The target is a bifunctional 2-dehydro-3-deoxygluconokinase/2-dehydro-3-deoxygalactonokinase from Halobacteriales.

Target sequence: MADLLAVGATALELTPPDDERLETATELSVSVTGPASNAAIAASRLGTASAWLSKLSDDALGRRVAGELRRHGVEPAVCWDEGRQGLSFVERATTPRDDGRIDDRAGAAVASLMPDDLPALDLQGAETLFTSGATLALSDTLAGTVEELFAAFDGRTALALSRSRTLDSSVARIESMLSTTNVLLASEAGAAALGEDGTPPEAAHALAAAHDLDTVVLADSGGDALVWHERTVHEHDPPDTETVDERGAFDALCGGFLGRRIAGDSVNEALAAGVACRALARTVPGPVPLVTPEEVDDTIAMMDGERSGRR

Starting minibinder sequence: MKLVKTVQKNGPLNIYVPGGKILFFRFADNETKVIDLDDEDNREEAREILADYDVDLDDFIDEYIN

Predicted starting complex, target first:
Amino acid sequence: MADLLAVGATALELTPPDDERLETATELSVSVTGPASNAAIAASRLGTASAWLSKLSDDALGRRVAGELRRHGVEPAVCWDEGRQGLSFVERATTPRDDGRIDDRAGAAVASLMPDDLPALDLQGAETLFTSGATLALSDTLAGTVEELFAAFDGRTALALSRSRTLDSSVARIESMLSTTNVLLASEAGAAALGEDGTPPEAAHALAAAHDLDTVVLADSGGDALVWHERTVHEHDPPDTETVDERGAFDALCGGFLGRRIAGDSVNEALAAGVACRALARTVPGPVPLVTPEEVDDTIAMMDGERSGRR
Amino acid sequence: MKLVKTVQKNGPLNIYVPGGKILFFRFADNETKVIDLDDEDNREEAREILADYDVDLDDFIDEYIN
């Protein structure tokens, strides 16, 4: 029985070795990634019963996706279809080069997900239903399904917005979804796409007021974050962090925050956990948030020590 | 944000007026309370908070908002 339901898509992310390029590499590493699945993994690794709602190709690649989620304790609540598994080819940025990305997601099985395709689950027994802006941008059919799920869900609905190539073209759909959204988690780019570019506390309040949101979490690129809830803003700075890989870090913040809220933490405590999850995720190559409860608690304690020392 | 006033009693309260009719009350403990002066319940809460610091809300509004 899951407390967190995360609906979304995955890509098989293919990357060359660090010292090679997609053009000439003979081997590629494979990761399974997506904002919803990454958040579910983070929450699951912190002890939250999590399920991932999606549609997968009925072949080895879809089975690989389901297997990766199970390895991290997330139940794949999926239907299987003749569509294909989406791929994404990625070269990580190395200054002066930017990230390189080639998406090959046309015809992905998840793009045709309908509400009736989902396995029989007790959707109304879960505490939180979560999705991402990237999910809403993938296809009209998938977006419609997520809209129906949000409208019908009796628990808390959460939407995450982060930088993506489709963010600006999706704004109208995202704004429509906010009428059935209780919790918004946004990066700087996500907040800006919704027209909010004042200071983070100003932006959080404006978003909450404009869309009648219960909770707004904003996270900047440096790792600082805040949460607005009941007209109160709490802020947390990350610990000193040596960043190895930024992929999946925002998703780790989302999963850590939501998981700890489900566990009964205050918004302030849950934000501290989310910031810790983000910092820990940055220390490991790959997009999967490989965190443990002990690491998160130790990191929170470190953050508290740094704040006290700074005064 | 524009810091317009700091008051001290059992700890500092920094008061910001980011624009118009919104007040941010920032306490020492990384917590900020947001007050919308157009909302009656918000105004009463602000009055209570400021009273703990010996500040009259109506005087504050006259000096810093109006």

All structures and outcomes here are computed predictions, not measurements.

The first variant carries N30→V in the binder's fourth strand, where the asparagine makes hydrogen bonds with the backbone of target E235, including one from its own backbone. Judged against the starting sequence, which serves as the working design, its predicted hold on the target is neither firmer nor looser. The valine loses those bonds and only grazes target V233, H234, E235 and R307, so the bonds probably contribute little. N30 stays.

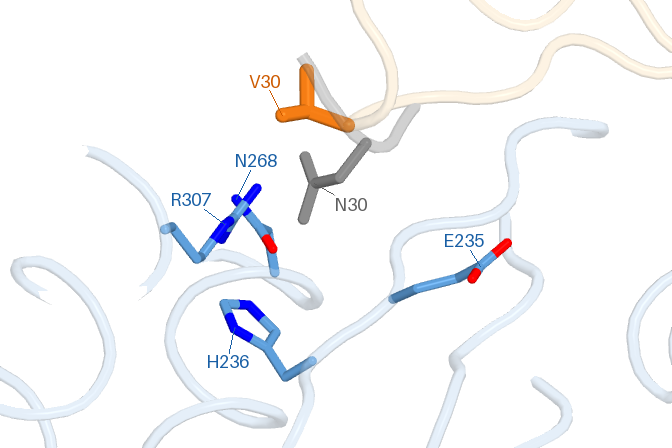
N30→V near target E235, H236, N268 and R307, with the old side chain in gray, the new one in orange and target residues in blue. These views use one predicted model apiece and draw its polar contacts as dashes; a bond that most other predictions lack is treated as absent in the text.

N30→G removes the side chain from the same partner of target E235. Compared with the working design, this binder shows essentially no change in predicted affinity. The glycine makes only a faint contact with target V233. Since both a branched hydrophobic residue and glycine can stand in for asparagine, the target seems to ask little of this position. The mutation is not carried forward.

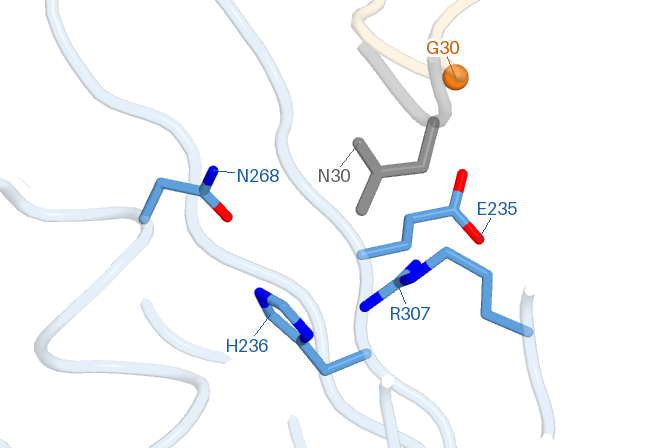
N30→G, with target E235, H236, N268 and R307.

V34→Y lies farther along the fourth strand, where the valine rests against target H205 and R231 and forms a backbone hydrogen bond with R231. Engineered into the working design, the mutation greatly loosens predicted binding. The variant cannot be placed reliably on the target, so its contacts are unknown. A plausible reason is that the aromatic ring needs more room than the valine and keeps the two backbones from pairing. V34 is retained.

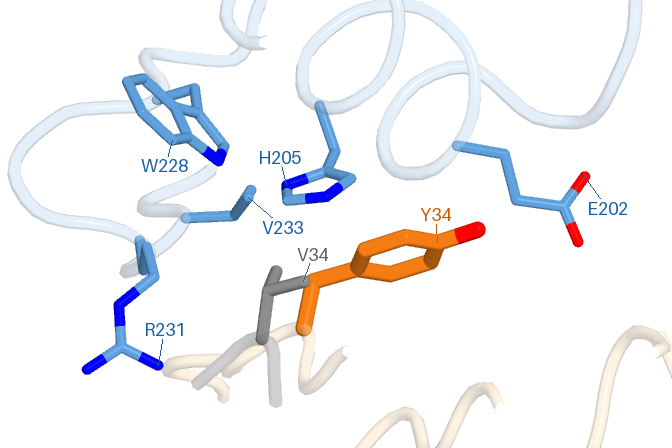
V34→Y among target E202, H205, W228, R231 and V233.

N42→Y changes a residue in the binder's first helix that lies against target R231 and hydrogen-bonds to it. The bottom line is that predicted binding is about the same. The tyrosine keeps the contact with R231 but not the hydrogen bond. Either that bond is worth little, or the broad ring makes up for it, as aromatic groups often sit well against arginine. The working design keeps N42.

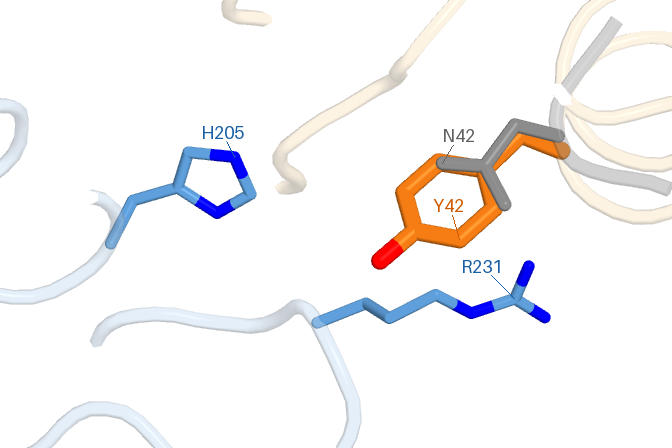
N42→Y beside target H205 and R231.

I35→L swaps one isomer for another at a fourth-strand position that only brushes target R231. Judged against the working design, the variant's predicted hold is looser, and no dependable bound arrangement emerges. So marginal a contact does not explain the loss. Leucine lacks the branch at the beta carbon that suits isoleucine to strands, so it may support the binding strand less well. The mutation is set aside.

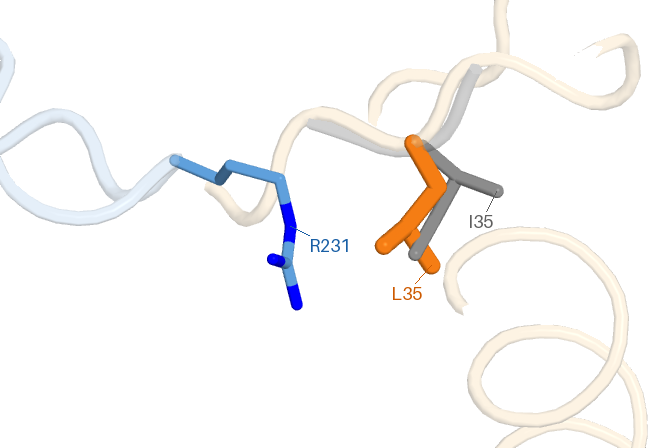
I35→L, with target R231.

T32→I alters the middle of the fourth strand, where the threonine's contact is a backbone-to-backbone hydrogen bond with target V233. In comparison to the working design, this binder shows a large gain in predicted affinity. The isoleucine keeps that bond and adds side-chain packing against target P201 and V233. Both are nonpolar, and a larger, wholly hydrocarbon side chain probably covers them better while keeping threonine's beta branching. Binder N30 loses its backbone-to-backbone bond with target E235, which again looks dispensable. This variant becomes the working design.

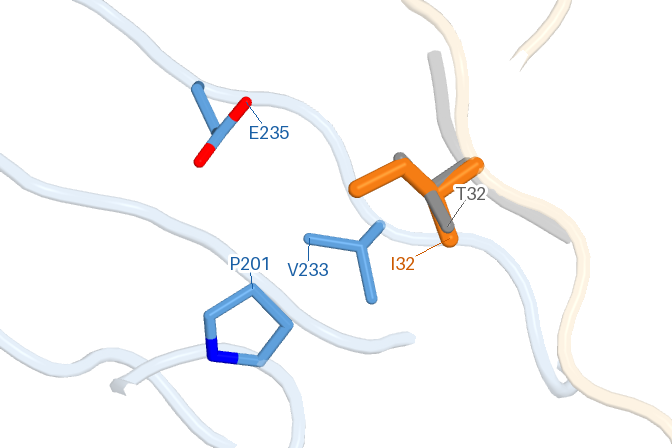
T32→I, with target P201, V233 and E235.

P18→S, made with I32 now in place, replaces a binder loop proline that leans on target E202. The mutation sharply loosens predicted binding and leaves the binder's position on the target uncertain. Serine could in principle hydrogen-bond to a glutamate, but it offers neither proline's ring surface nor its restraint on the backbone, and either may be what the loop needs. P18 stays.

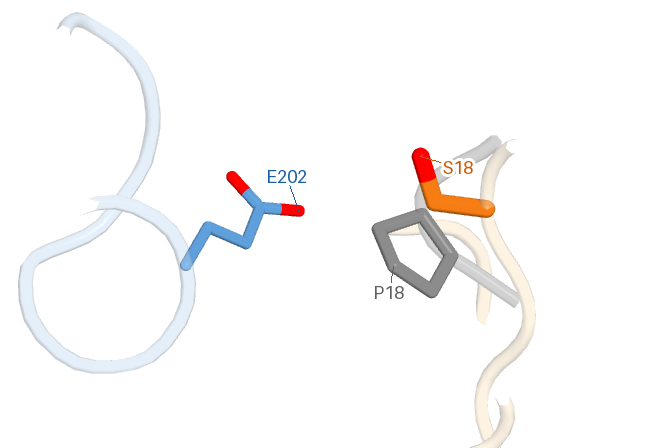
P18→S near target E202, with the variant laid onto the earlier design's pose.

F24→W enlarges an aromatic residue in the binder's third strand that sits against target P201 and E202. The result is far poorer predicted binding, with no trustworthy model of the complex. Tryptophan is still aromatic, which suggests that shape matters here as well as chemistry: its double ring may not fit the space that phenylalanine fills. F24 is kept.

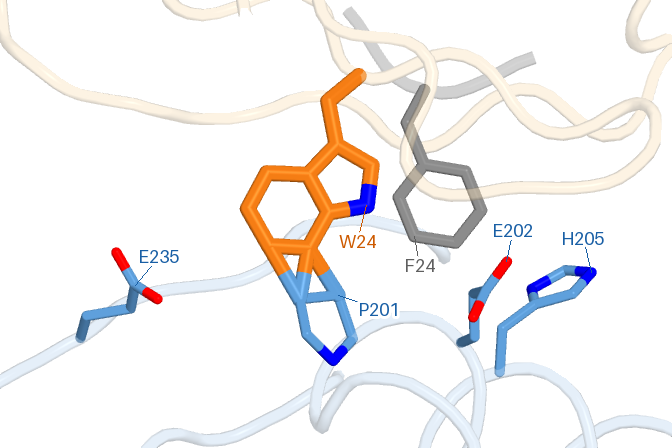
F24→W among target P201, E202, H205 and E235.

I35→V shortens by one carbon the fourth-strand residue that skims target R231. Against the working design, the variant's predicted hold is firmer. The valine touches R231 just as lightly, so direct contacts do not account for the gain. Taken with the leucine result, it suggests that a compact, beta-branched residue helps the strand settle into its binding shape. The working design now carries T32→I/I35→V.

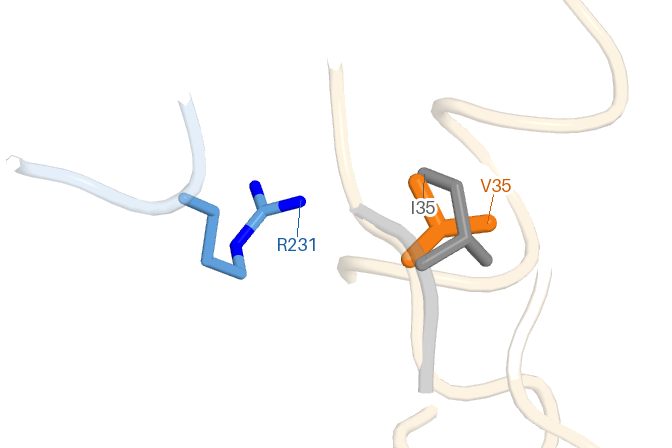
I35→V, with target R231.

P18→S is tried on this updated design, where the loop proline still meets target E202. The binder carrying it shows a large loss of predicted affinity relative to the working design and has no well-defined placement. Whatever V35 contributes apparently cannot substitute for the proline, which is retained.

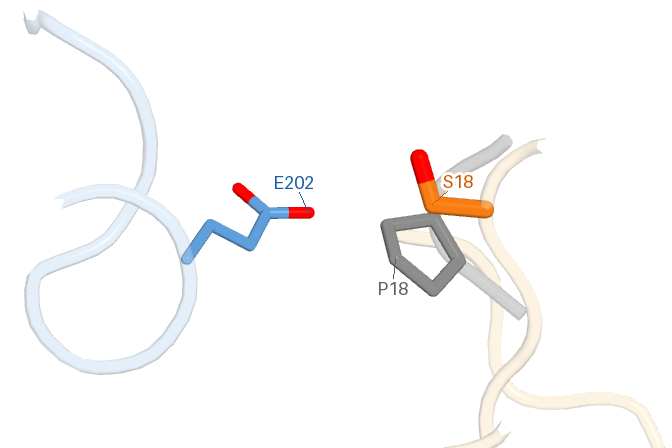
P18→S and target E202, with the variant superimposed on the earlier design's pose.

I32→T restores the starting residue where the binder's isoleucine covers target P201 and V233. Introduced into the working design, the mutation greatly loosens predicted binding. The threonine still makes the backbone hydrogen bond to V233, but the packing against both residues disappears. This mirrors the forward change and supports nonpolar side-chain contact as the source of isoleucine's advantage. I32 stays.

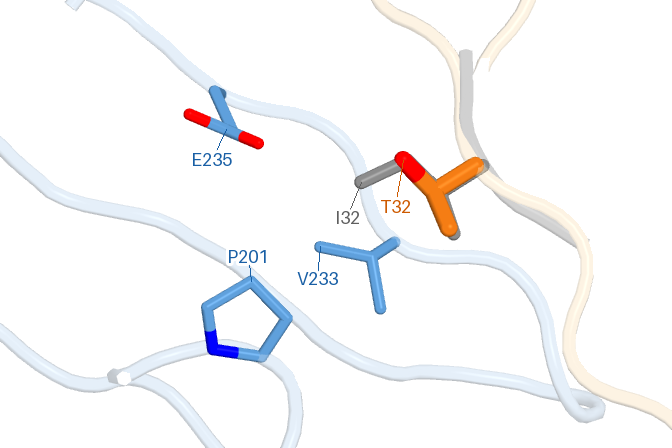
I32→T, with target P201, V233 and E235.

E31→V removes a negative charge from the fourth strand, where the glutamate lies along target T232 and H234. The outcome is improved predicted binding. The valine keeps only the H234 contact, and binder K33 now comes close to the like-charged target R231, so the contacts offer no clear explanation. Valine's preference for strands may steady the pairing segment, and it should cost less than glutamate to shield from water. The working design becomes E31→V/T32→I/I35→V.

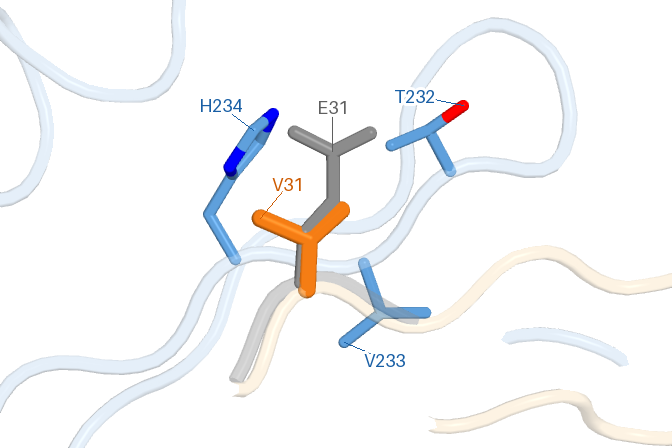
E31→V alongside target T232, V233 and H234.

F24→N puts a small polar amide in place of the third-strand ring that contacts target P201 and E202. Judged against the working design, the variant's predicted hold is much looser, and its bound position is unresolved. Asparagine probably leaves too little nonpolar surface against the target's proline. With tryptophan also faring badly, the site appears to need a hydrophobic group of about phenylalanine's size. F24 remains.

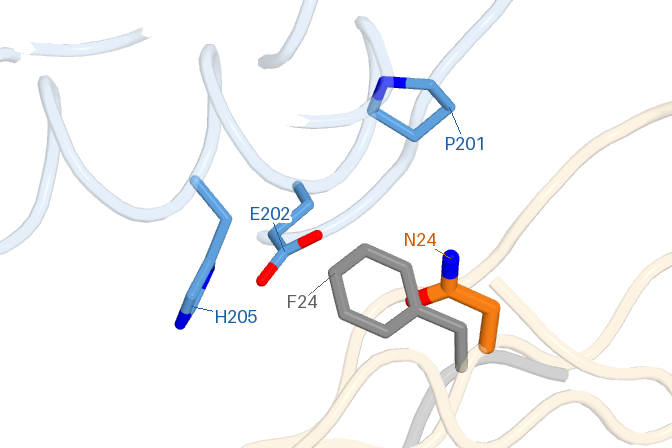
F24→N, with target P201, E202 and H205.

P18→S is now combined with all three strand mutations, again replacing the loop residue that rests on target E202. Compared with the working design, this binder shows a steep drop in predicted affinity, and its contacts cannot be assigned with confidence. The same result in three backgrounds suggests that the proline has a role that these strand changes do not cover. It is left in place.

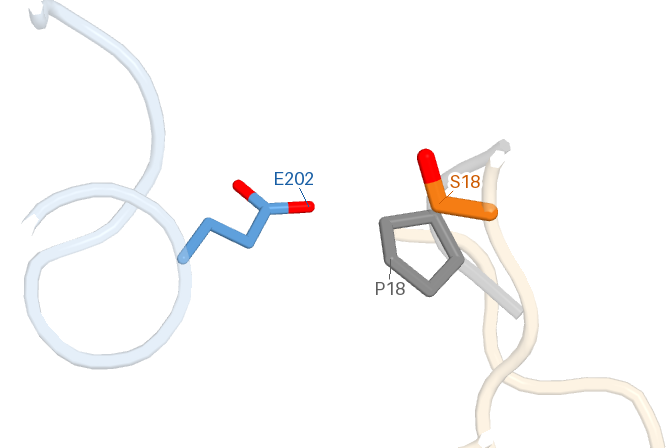
P18→S beside target E202, with the variant overlaid on the earlier design's pose.

D58→E lengthens an acidic side chain in the binder's second helix that has no consistent contact with the target. Built into the working design, the mutation preserves predicted binding. The glutamate finds no steady partner on the target either, and a change that keeps the charge away from the interface presumably has little to act on. It is not adopted.

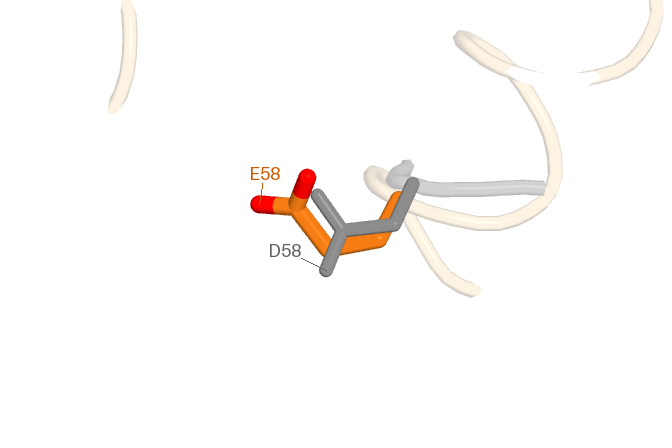
D58→E, with no target residue close enough to be drawn.

V34→L adds one carbon to the fourth-strand residue that nestles against target H205 and R231 and pairs with the R231 backbone. The verdict is far poorer predicted binding. The leucine keeps the same packing partners and backbone hydrogen bonds, so no lost contact explains the drop. Together with the tyrosine result, it suggests a site with little spare room, a need for beta branching, or both. V34 stays.

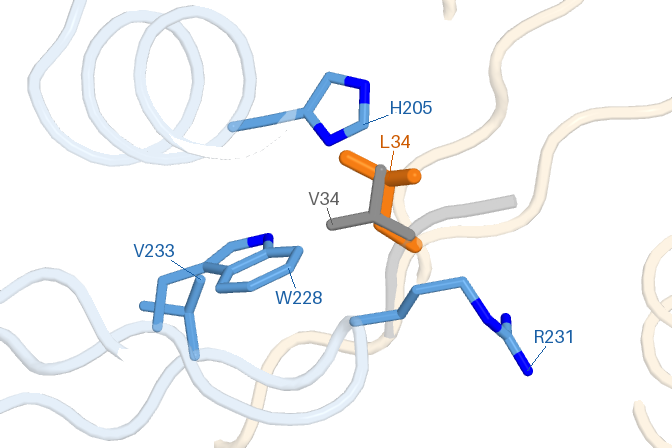
V34→L among target H205, W228, R231 and V233.

The best design overall carries E31→V/T32→I/I35→V and is predicted to bind far better than the start, with a confidently modelled interface.

Final sequence: MKLVKTVQKNGPLNIYVPGGKILFFRFADNVIKVVDLDDEDNREEAREILADYDVDLDDFIDEYIN

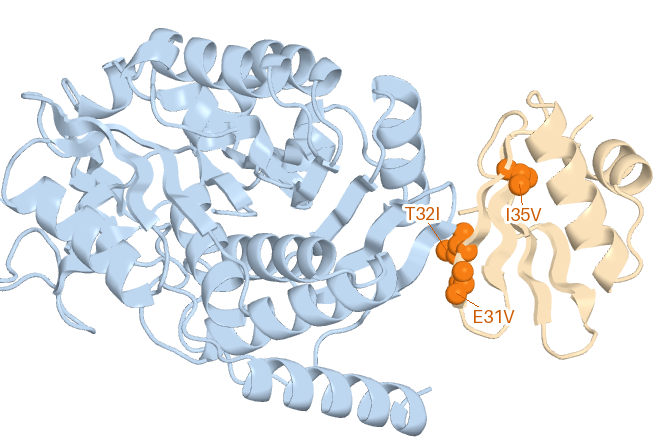
The whole final complex, with the target in pale blue, the binder in pale orange and the side chains that differ from the start as orange spheres.

The predictions favor a binder that pairs a strand with the target's R231 to E235 segment and covers the neighboring helix at P201, E202 and H205. Binder positions 32 and 34 anchor the pairing through backbone hydrogen bonds to target V233 and R231, but those bonds alone are not enough. Position 32 does best with isoleucine, a nonpolar side chain that reaches target P201 and V233, and position 34 with a compact valine. Valine is also favored at the flanking positions 31 and 35, perhaps because it supports the strand's shape. Against the target helix, the predictions favor proline at binder position 18 and phenylalanine at 24.

Around this core, binder R26 and E45 form salt bridges with target E235 and R231 respectively, binder K33 hydrogen-bonds to target T232, and binder M1 lies against target T199, P201 and E202, although no variant tests their worth. Binder positions 30, 42 and 58 accept the substitutions tried without benefit. The changes to avoid, on these predictions, are serine at 18, a much smaller polar residue or a larger ring at 24, threonine at 32, leucine at 35, and side chains bulkier than valine at 34.